Researcher: The target is a death effector domain of human caspase-8, and the binder is an antibody Fv.

Target sequence: DFSRNLYDIGEQLDSEDLASLKFLSLDYIPQRKQEPIKDALMLFQRLQEKRMLEESNLSFLKELLFRINRLDLLITYLN

Starting antibody: VH: EVQLVQSGAEVKKPGESLKISCKGSGYTSTKYTVGWVRQMPGKGLEWMGIINDDGSVIRYSPSFQGQVTISADKSITTAYLQWSSLKASDTAMYYCARWDNDPNDSKPHWGQGTLVTVSS VL: DIVMTQTPLSSPVTLGQPASISCRSSQSLRLSYDINTLYWLQQRPGQPPRLLIYIGSNRASGVPDRFSGSGAGTDFTLKISRVEAEDVGVYYCMQEFRYPLTFGGGTKVEIK

The predicted pose of the binder on its target:
């Protein structure tokens, strides 16, 4: 369920969305370490490694989706 | 500069179908979400559902699930709200609102409204 | 669903005097430290809703500075420091914290 939701969200995020998400994640993933991140699923994996994204803690992902105005994804998958 | 323009007022009889539209123009963003809101005569605002720009994601409020169809046509930047069989209780003003996918702009823009009157 | 309760239902105000509108949510609307997903809309007679305040306290472009939003969590306030004739209408709060999105019941501001 958690992994499925992340997969489904990631499939809906394009390169423009990813660029915005990477910018908003700079406090946790420095710019120099962001170059190999080529899609949203890779970004989610890096956030999980930093414990900013867990089944018990969706707050940061919700904030990210809110800030890029992906309300459709926020309320569909993370309600 | 930016505009969200809805189709004109409609007068219908119970049982008829109807599709109303919400078209954006002047926007720089190609990614967005549109929501539909009902306002019954003399009443407040009610959320009906949302759809993203190309219609790949649709979510209805529970009381409207199965009552209306929301759809989109990205090629003309238009979202739609549709009834297969209107009821007198569908008489209301219908608004659309649009959120652009822009981390520097978290503000919805509102359409002018479409008055739908259903009476025999 | 998150219930949004507005008070008062009606606020008759003398021109030039302040008005204060309360919105209370049944759950916290705090998404993060500086984000409360609460909006204020104005609906003048015969017109569509117009955004006044977004994310709790930010004035939308073109909104006069006599309008201010404050609050956090579950309690939010819209204030009009000096009511003008053009401020007549119904004011709604709206939450974007969780599905389904919901509105308050509205507060009618009118000149007495």
């Amino acid at each position: 369920d958690f992994s499925r939701n992340l997969y489904d969200i990631g499939e809906q995020l394009d390169s423009e969305d990813l660029a915005s998400l990477k910018f908003l994640s700079l406090d946790y993933i420095p710019q120099r370490k962001q170059e190999p991140i080529k899609d949203a699923l890779m970004l989610f994996q890096r956030l999980q490694e930093k414990r900013m994204l867990e089944e018990s803690n969706l707050s940061f992902l919700k904030e990210l989706l809110f800030r890029i105005n992906r309300l459709d994804l926020l309320i569909t998958y993370l309600n | 500069e930016v505009q969200l323009v809805q189709s004109g007022a409609e007068v219908k009889k119970p049982g008829e179908s109807l599709k109303i539209s919400c078209k954006g123009s002047g926007y720089t963003s190609t990614k967005y979400t549109v929501g539909w809101v009902r306002q019954m005569p003399g009443k407040g605002l009610e959320w009906m559902g949302i759809i993203n720009d190309d219609g790949s994601v649709i979510r209805y409020s529970p009381s409207f699930q199965g009552q209306v169809t929301i759809s989109a046509d990205k090629s003309i930047t238009t979202a739609y709200l549709q009834w297969s069989s209107l009821k007198a209780s569908d008489t209301a003003m219908y608004y659309c609102a649009r959120w652009d996918n822009d981390p520097n702009d978290s503000k919805p823009h509102w359409g002018q409204g479409t008055l739908v009157t259903v009476s025999s | 669903d998150i219930v949004m309760t507005q008070t008062p239902l009606s606020s008759p105000v003398t021109l030039g005097q302040p008005a204060s509108i309360s919105c209370r949510s049944s759950q916290s609307l705090r998404l993060s430290y500086d984000i409360n997903t609460l909006y204020w809309l104005q609906q003048r007679p015969g017109q569509p809703p117009r955004l006044l305040i977004y994310i709790g306290s930010n004035r939308a472009s073109g909104v006069p500075d006599r309008f201010s939003g404050s609050g956090a969590g579950t309690d939010f306030t819209l204030k009009i420091s000096r009511v003008e004739a053009e401020d007549v209408g119904v004011y709604y709060c709206m939450q974007e914290f969780r599905y389904p999105l919901t509105f308050g019941g509205g507060t009618k501001v009118e000149i007495k």

What is the site like?

Modeller: It is mostly helical, with hydrophobic Phe66, Leu71 and Ile75 among charged Glu63, Arg67, Arg70 and Asp72. Antibody residues are always marked heavy or light, and unmarked ones are the target's. Numbering is sequential along each chain. All structures and binding effects here are computed predictions, not measurements.

Researcher: With the start as our reference, what does light E96I+R98E do?

Modeller: Predicted binding is improved, and this variant becomes the reference. In CDR-L3, light Ile96 keeps the glutamate's contact with Leu71 and adds Phe66, while light Glu98 rests against Asn79, which the arginine only grazed. The antibody shifts, letting heavy Thr33 hydrogen-bond to Thr76 and the Asp72 backbone. Isoleucine plausibly suits that hydrophobic patch better, but neither change is tested alone.

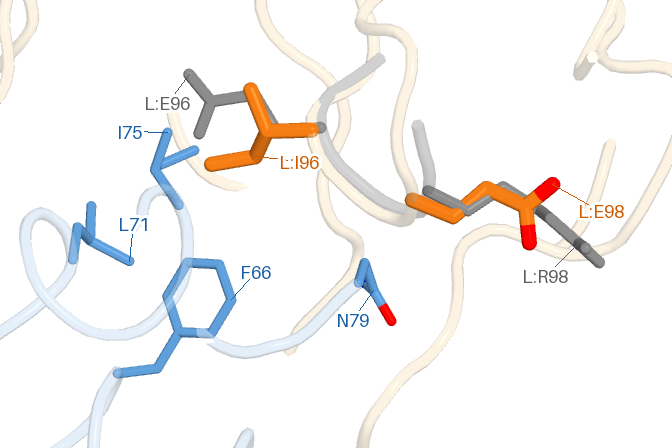
Light E96I+R98E near target Phe66, Leu71, Ile75 and Asn79, with the old binder overlaid on the new pose, old side chains gray, new ones orange and target residues blue. These views use one predicted model apiece and draw its polar contacts as dashes; the text goes by what most predictions agree on, which may be fewer bonds.

Researcher: What about light L31Y+T37V in CDR-L1?

Modeller: The modelled interaction gets weaker. Light Tyr31 retains the leucine's contacts with Lys62 and Phe66 and adds Glu63, and light Val37 meets Phe66 as the threonine did. However, the pose moves and heavy Thr33 loses its hydrogen bonds, which may be the cost. Neither change is kept.

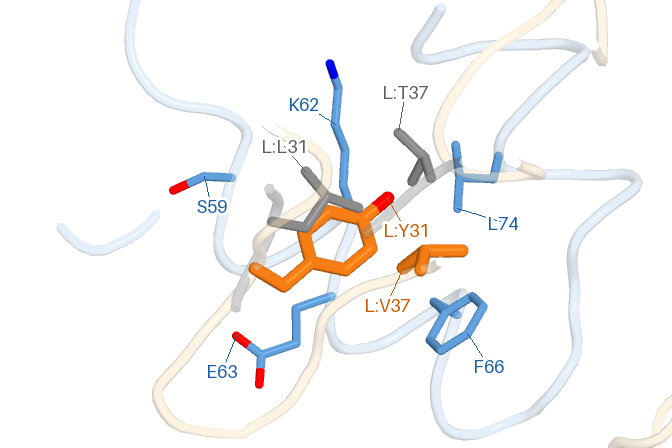
Light L31Y+T37V with target Lys62, Glu63 and Phe66.

Researcher: And light I55E in CDR-L2?

Modeller: Predicted binding is probably reduced, so the isoleucine stays. Both side chains lie against Phe66, but a carboxylate is presumably a poorer partner for an aromatic ring. Heavy Lys31 gains salt bridges to Asp14 and Asp17, while heavy Thr33 gives up its hydrogen bonds.

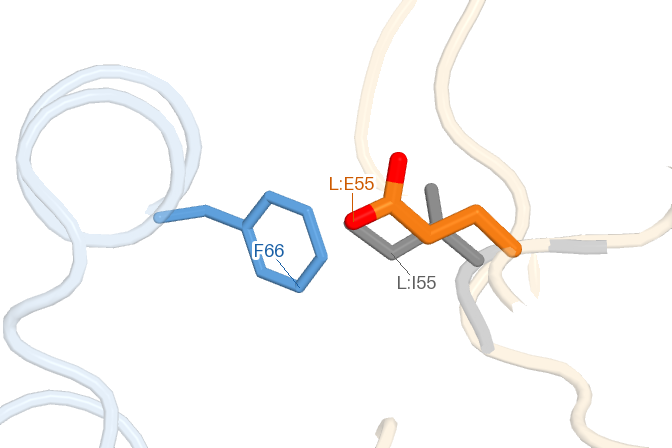
Light I55E beside target Phe66.

Researcher: How does heavy N101Y+P103N fare in CDR-H3?

Modeller: It probably weakens the modelled interaction and is set aside. Heavy Tyr101 keeps the asparagine's contact with Arg70 and adds packing and a backbone hydrogen bond with Asn69. Heavy Asn103 loses the proline's faint touch on Asn69. Contacts lost elsewhere, at Asp72 and Thr76, may outweigh the gains.

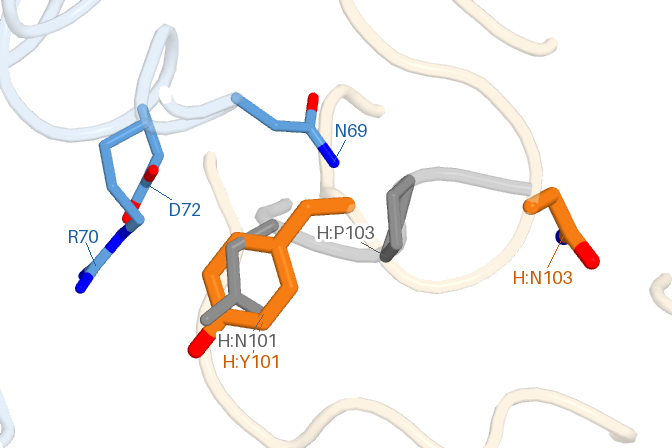
Heavy N101Y+P103N with target Asn69, Arg70 and Asp72.

Researcher: What happens with light F97Q in CDR-L3?

Modeller: This change is expected to reduce affinity, so the reference stands. Light Phe97 hydrogen-bonds to Lys62 through its backbone, whereas the glutamine only brushes Ile75 in a shifted pose. Since the lost bond comes from the main chain, the ring may help indirectly by positioning the loop.

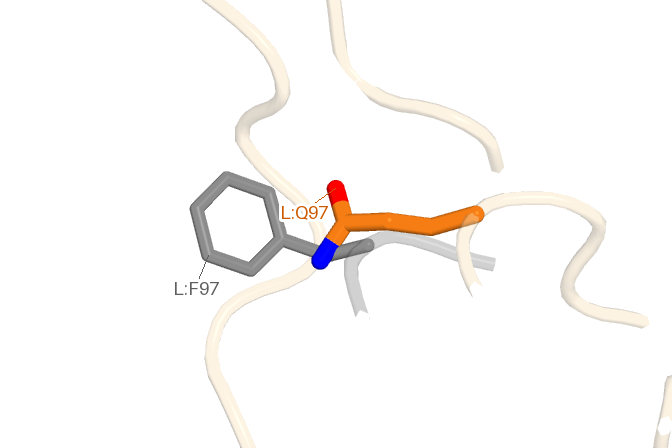
Close-up of light F97Q.

Researcher: And heavy T33S in CDR-H1?

Modeller: Predicted affinity probably falls, and the threonine is retained. Serine still touches Asp72 and hydrogen-bonds to Thr76, but loses the bond to the Asp72 backbone. Threonine's methyl group may help orient the hydroxyl.

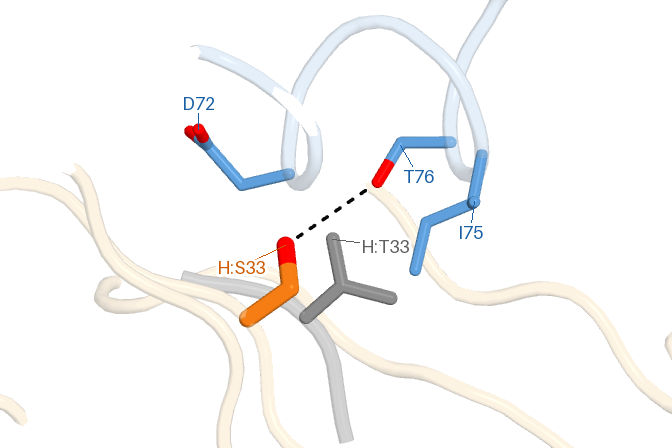
Heavy T33S with target Asp72, Ile75 and Thr76.

Researcher: What does heavy K31F do in the same loop?

Modeller: It is expected to enhance affinity and joins the reference. The lysine only skims Gln12, Arg70 and Asp72, while heavy Phe31 settles against Gln12, Asp72, Leu73, Thr76 and Tyr77. A broad nonpolar ring seems to fit this partly hydrophobic surface better than a flexible charged chain, even though heavy Thr33 loses its hold on Asp72.

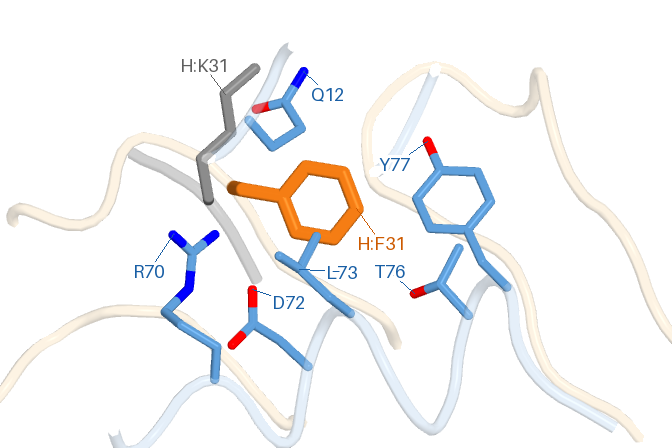
Heavy K31F among target Gln12, Asp72, Leu73, Thr76 and Tyr77.

Researcher: What about light L31Y alone?

Modeller: Predicted binding is essentially unchanged, and the leucine stays. The tyrosine keeps Lys62 and Phe66 but trades Ser59 and Glu63 for Leu74, so either bulky side chain seems adequate. That casts suspicion on light T37V in the earlier pair, although the reference has since changed.

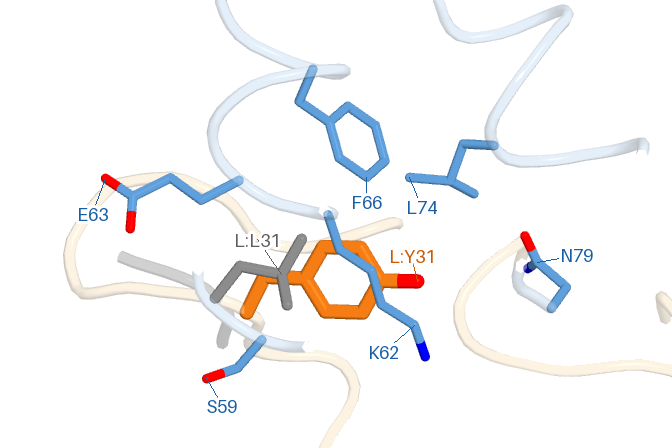
Light L31Y with target Ser59, Lys62, Glu63, Phe66 and Leu74.

Researcher: How about light S32R+Y99S?

Modeller: The modelled interaction is about as strong as before, and the pair is not adopted. In CDR-L1, light Ser32 hydrogen-bonds to Glu63 and Arg67, whereas the arginine forms a salt bridge with Glu63 and a hydrogen bond to Tyr28. In CDR-L3, light Ser99 hydrogen-bonds to Asn79, as the tyrosine's backbone did. Light Asp34 loses its salt bridge with Arg67, so gains and losses may cancel.

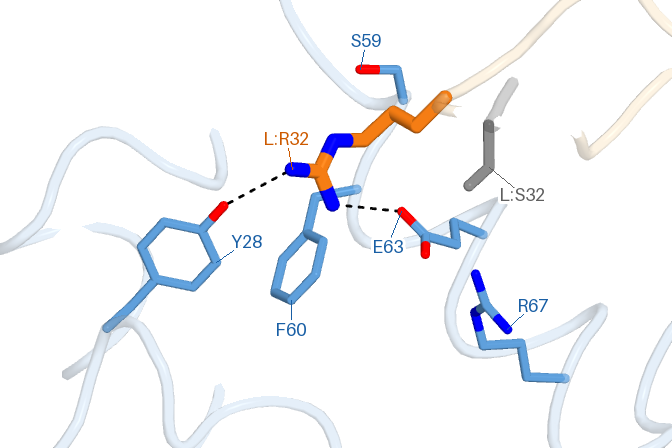
Light S32R with target Tyr28, Glu63 and Arg67.

Researcher: What comes of heavy F31K+Y32F?

Modeller: Predicted binding is greatly reduced, leaving the reference in place. The restored lysine makes only glancing contacts where the ring covered Gln12, Asp72, Leu73, Thr76 and Tyr77. Heavy Phe32 hardly reaches Asp72, and the tyrosine had no stable contact. Given the result for heavy K31F alone, losing that ring is the likely main cause.

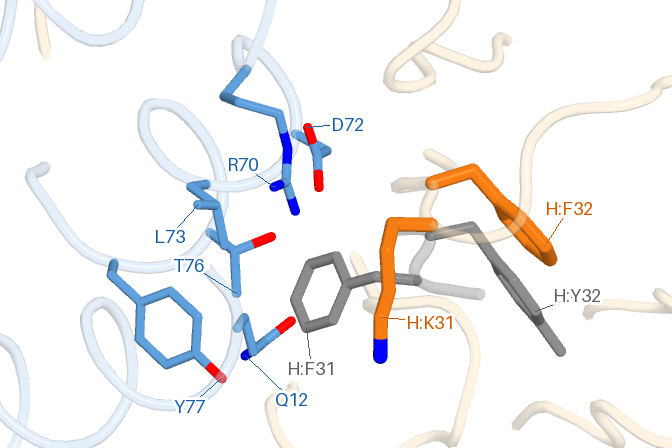
Heavy F31K+Y32F with target Gln12, Asp72, Leu73, Thr76 and Tyr77.

Researcher: And heavy W99I+D100H in CDR-H3?

Modeller: The modelled interaction gets much weaker, and both changes are dropped. Heavy Trp99 spans Leu71, Asp72 and Ile75, but the isoleucine misses Asp72. Heavy residue 100 makes only marginal contact either way. Heavy Phe31 also loses Gln12, Asp72 and Leu73, so the tryptophan's bulk may support neighbouring packing, though the histidine could share the blame.

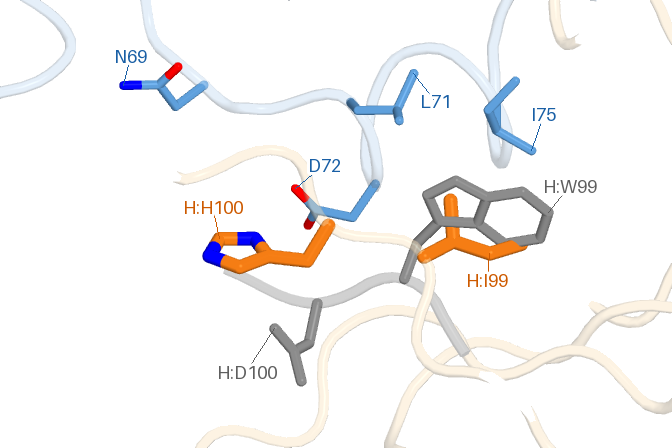
Heavy W99I+D100H with target Asn69, Leu71, Asp72 and Ile75.

Researcher: What does light L31N do?

Modeller: It is expected to reduce affinity sharply and is not kept. The leucine lies against Ser59, Lys62, Glu63 and Phe66. With asparagine, the antibody cannot be placed reliably, so there are no new contacts to compare. Since tyrosine is tolerated, this position appears to need a sizeable nonpolar surface.

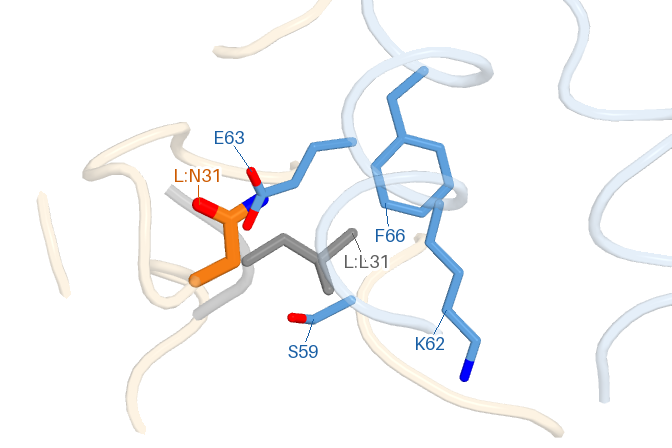
Light L31N with target Ser59, Lys62, Glu63 and Phe66.

Researcher: How does heavy V57S fare in CDR-H2?

Modeller: Predicted affinity drops steeply, so the valine remains. It sits against Thr76 and Tyr77, which the serine scarcely reaches, and heavy Asn52 also loses contact with Thr76. A smaller, polar side chain probably leaves this patch poorly covered.

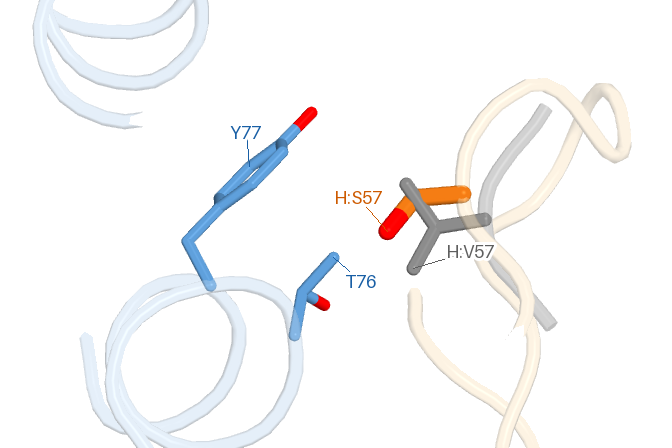
Heavy V57S beside target Thr76 and Tyr77.

Researcher: And heavy Y32F + light T37L?

Modeller: The modelled interaction gets stronger, making this variant the reference. Heavy residue 32 has no stable target contact before or after, and light Leu37 gives up the threonine's contact with Phe66, so direct contacts do not explain the gain. Elsewhere, light Ile35 picks up Glu63 and light Ile55 picks up Leu71. The loops may settle differently, but neither change can be credited alone.

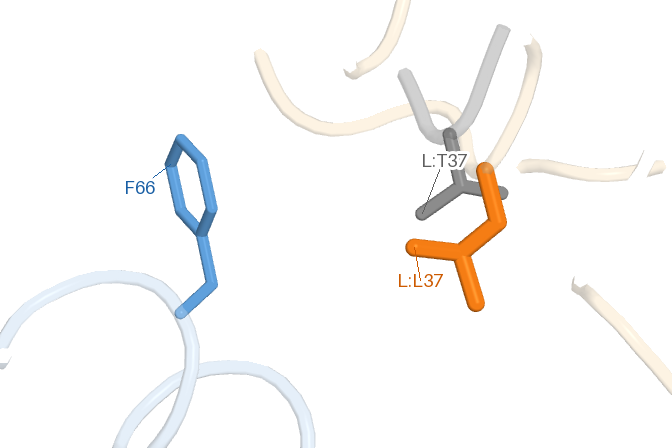
Light T37L with target Phe66.

Researcher: Which design is best overall?

Modeller: That latest variant, whose predicted binding is greatly improved over the start. It carries heavy K31F+Y32F and light T37L+E96I+R98E.

Final antibody: VH: EVQLVQSGAEVKKPGESLKISCKGSGYTSTFFTVGWVRQMPGKGLEWMGIINDDGSVIRYSPSFQGQVTISADKSITTAYLQWSSLKASDTAMYYCARWDNDPNDSKPHWGQGTLVTVSS VL: DIVMTQTPLSSPVTLGQPASISCRSSQSLRLSYDINLLYWLQQRPGQPPRLLIYIGSNRASGVPDRFSGSGAGTDFTLKISRVEAEDVGVYYCMQIFEYPLTFGGGTKVEIK

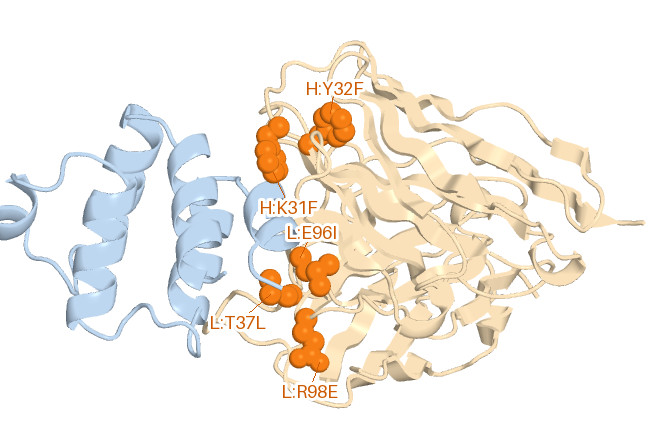
The final complex, with the target pale blue, the antibody pale orange and side chains that differ from the start as orange spheres.

Researcher: What does this target want from a binder?

Modeller: The predictions favor nonpolar coverage of two patches. Around Asp72 to Tyr77, they favor aromatic heavy Phe31 and Trp99, compact hydrophobic heavy Val57, and probably threonine at heavy 33 for its bond to Thr76. Around Lys62, Phe66 and Leu71, they favor leucine or tyrosine at light 31 and probably isoleucine at light 55. Light Phe97 is worth keeping, perhaps for loop shape. Light Ile96 with light Glu98, and heavy Phe32 with light Leu37, are supported only as pairs.

They disfavor replacing these packing residues with small polar or charged ones, especially at heavy 31, heavy 57 and light 31. An added salt bridge is a poor guide by itself, because several variants gain one while losing contacts elsewhere, with no improvement in predicted binding.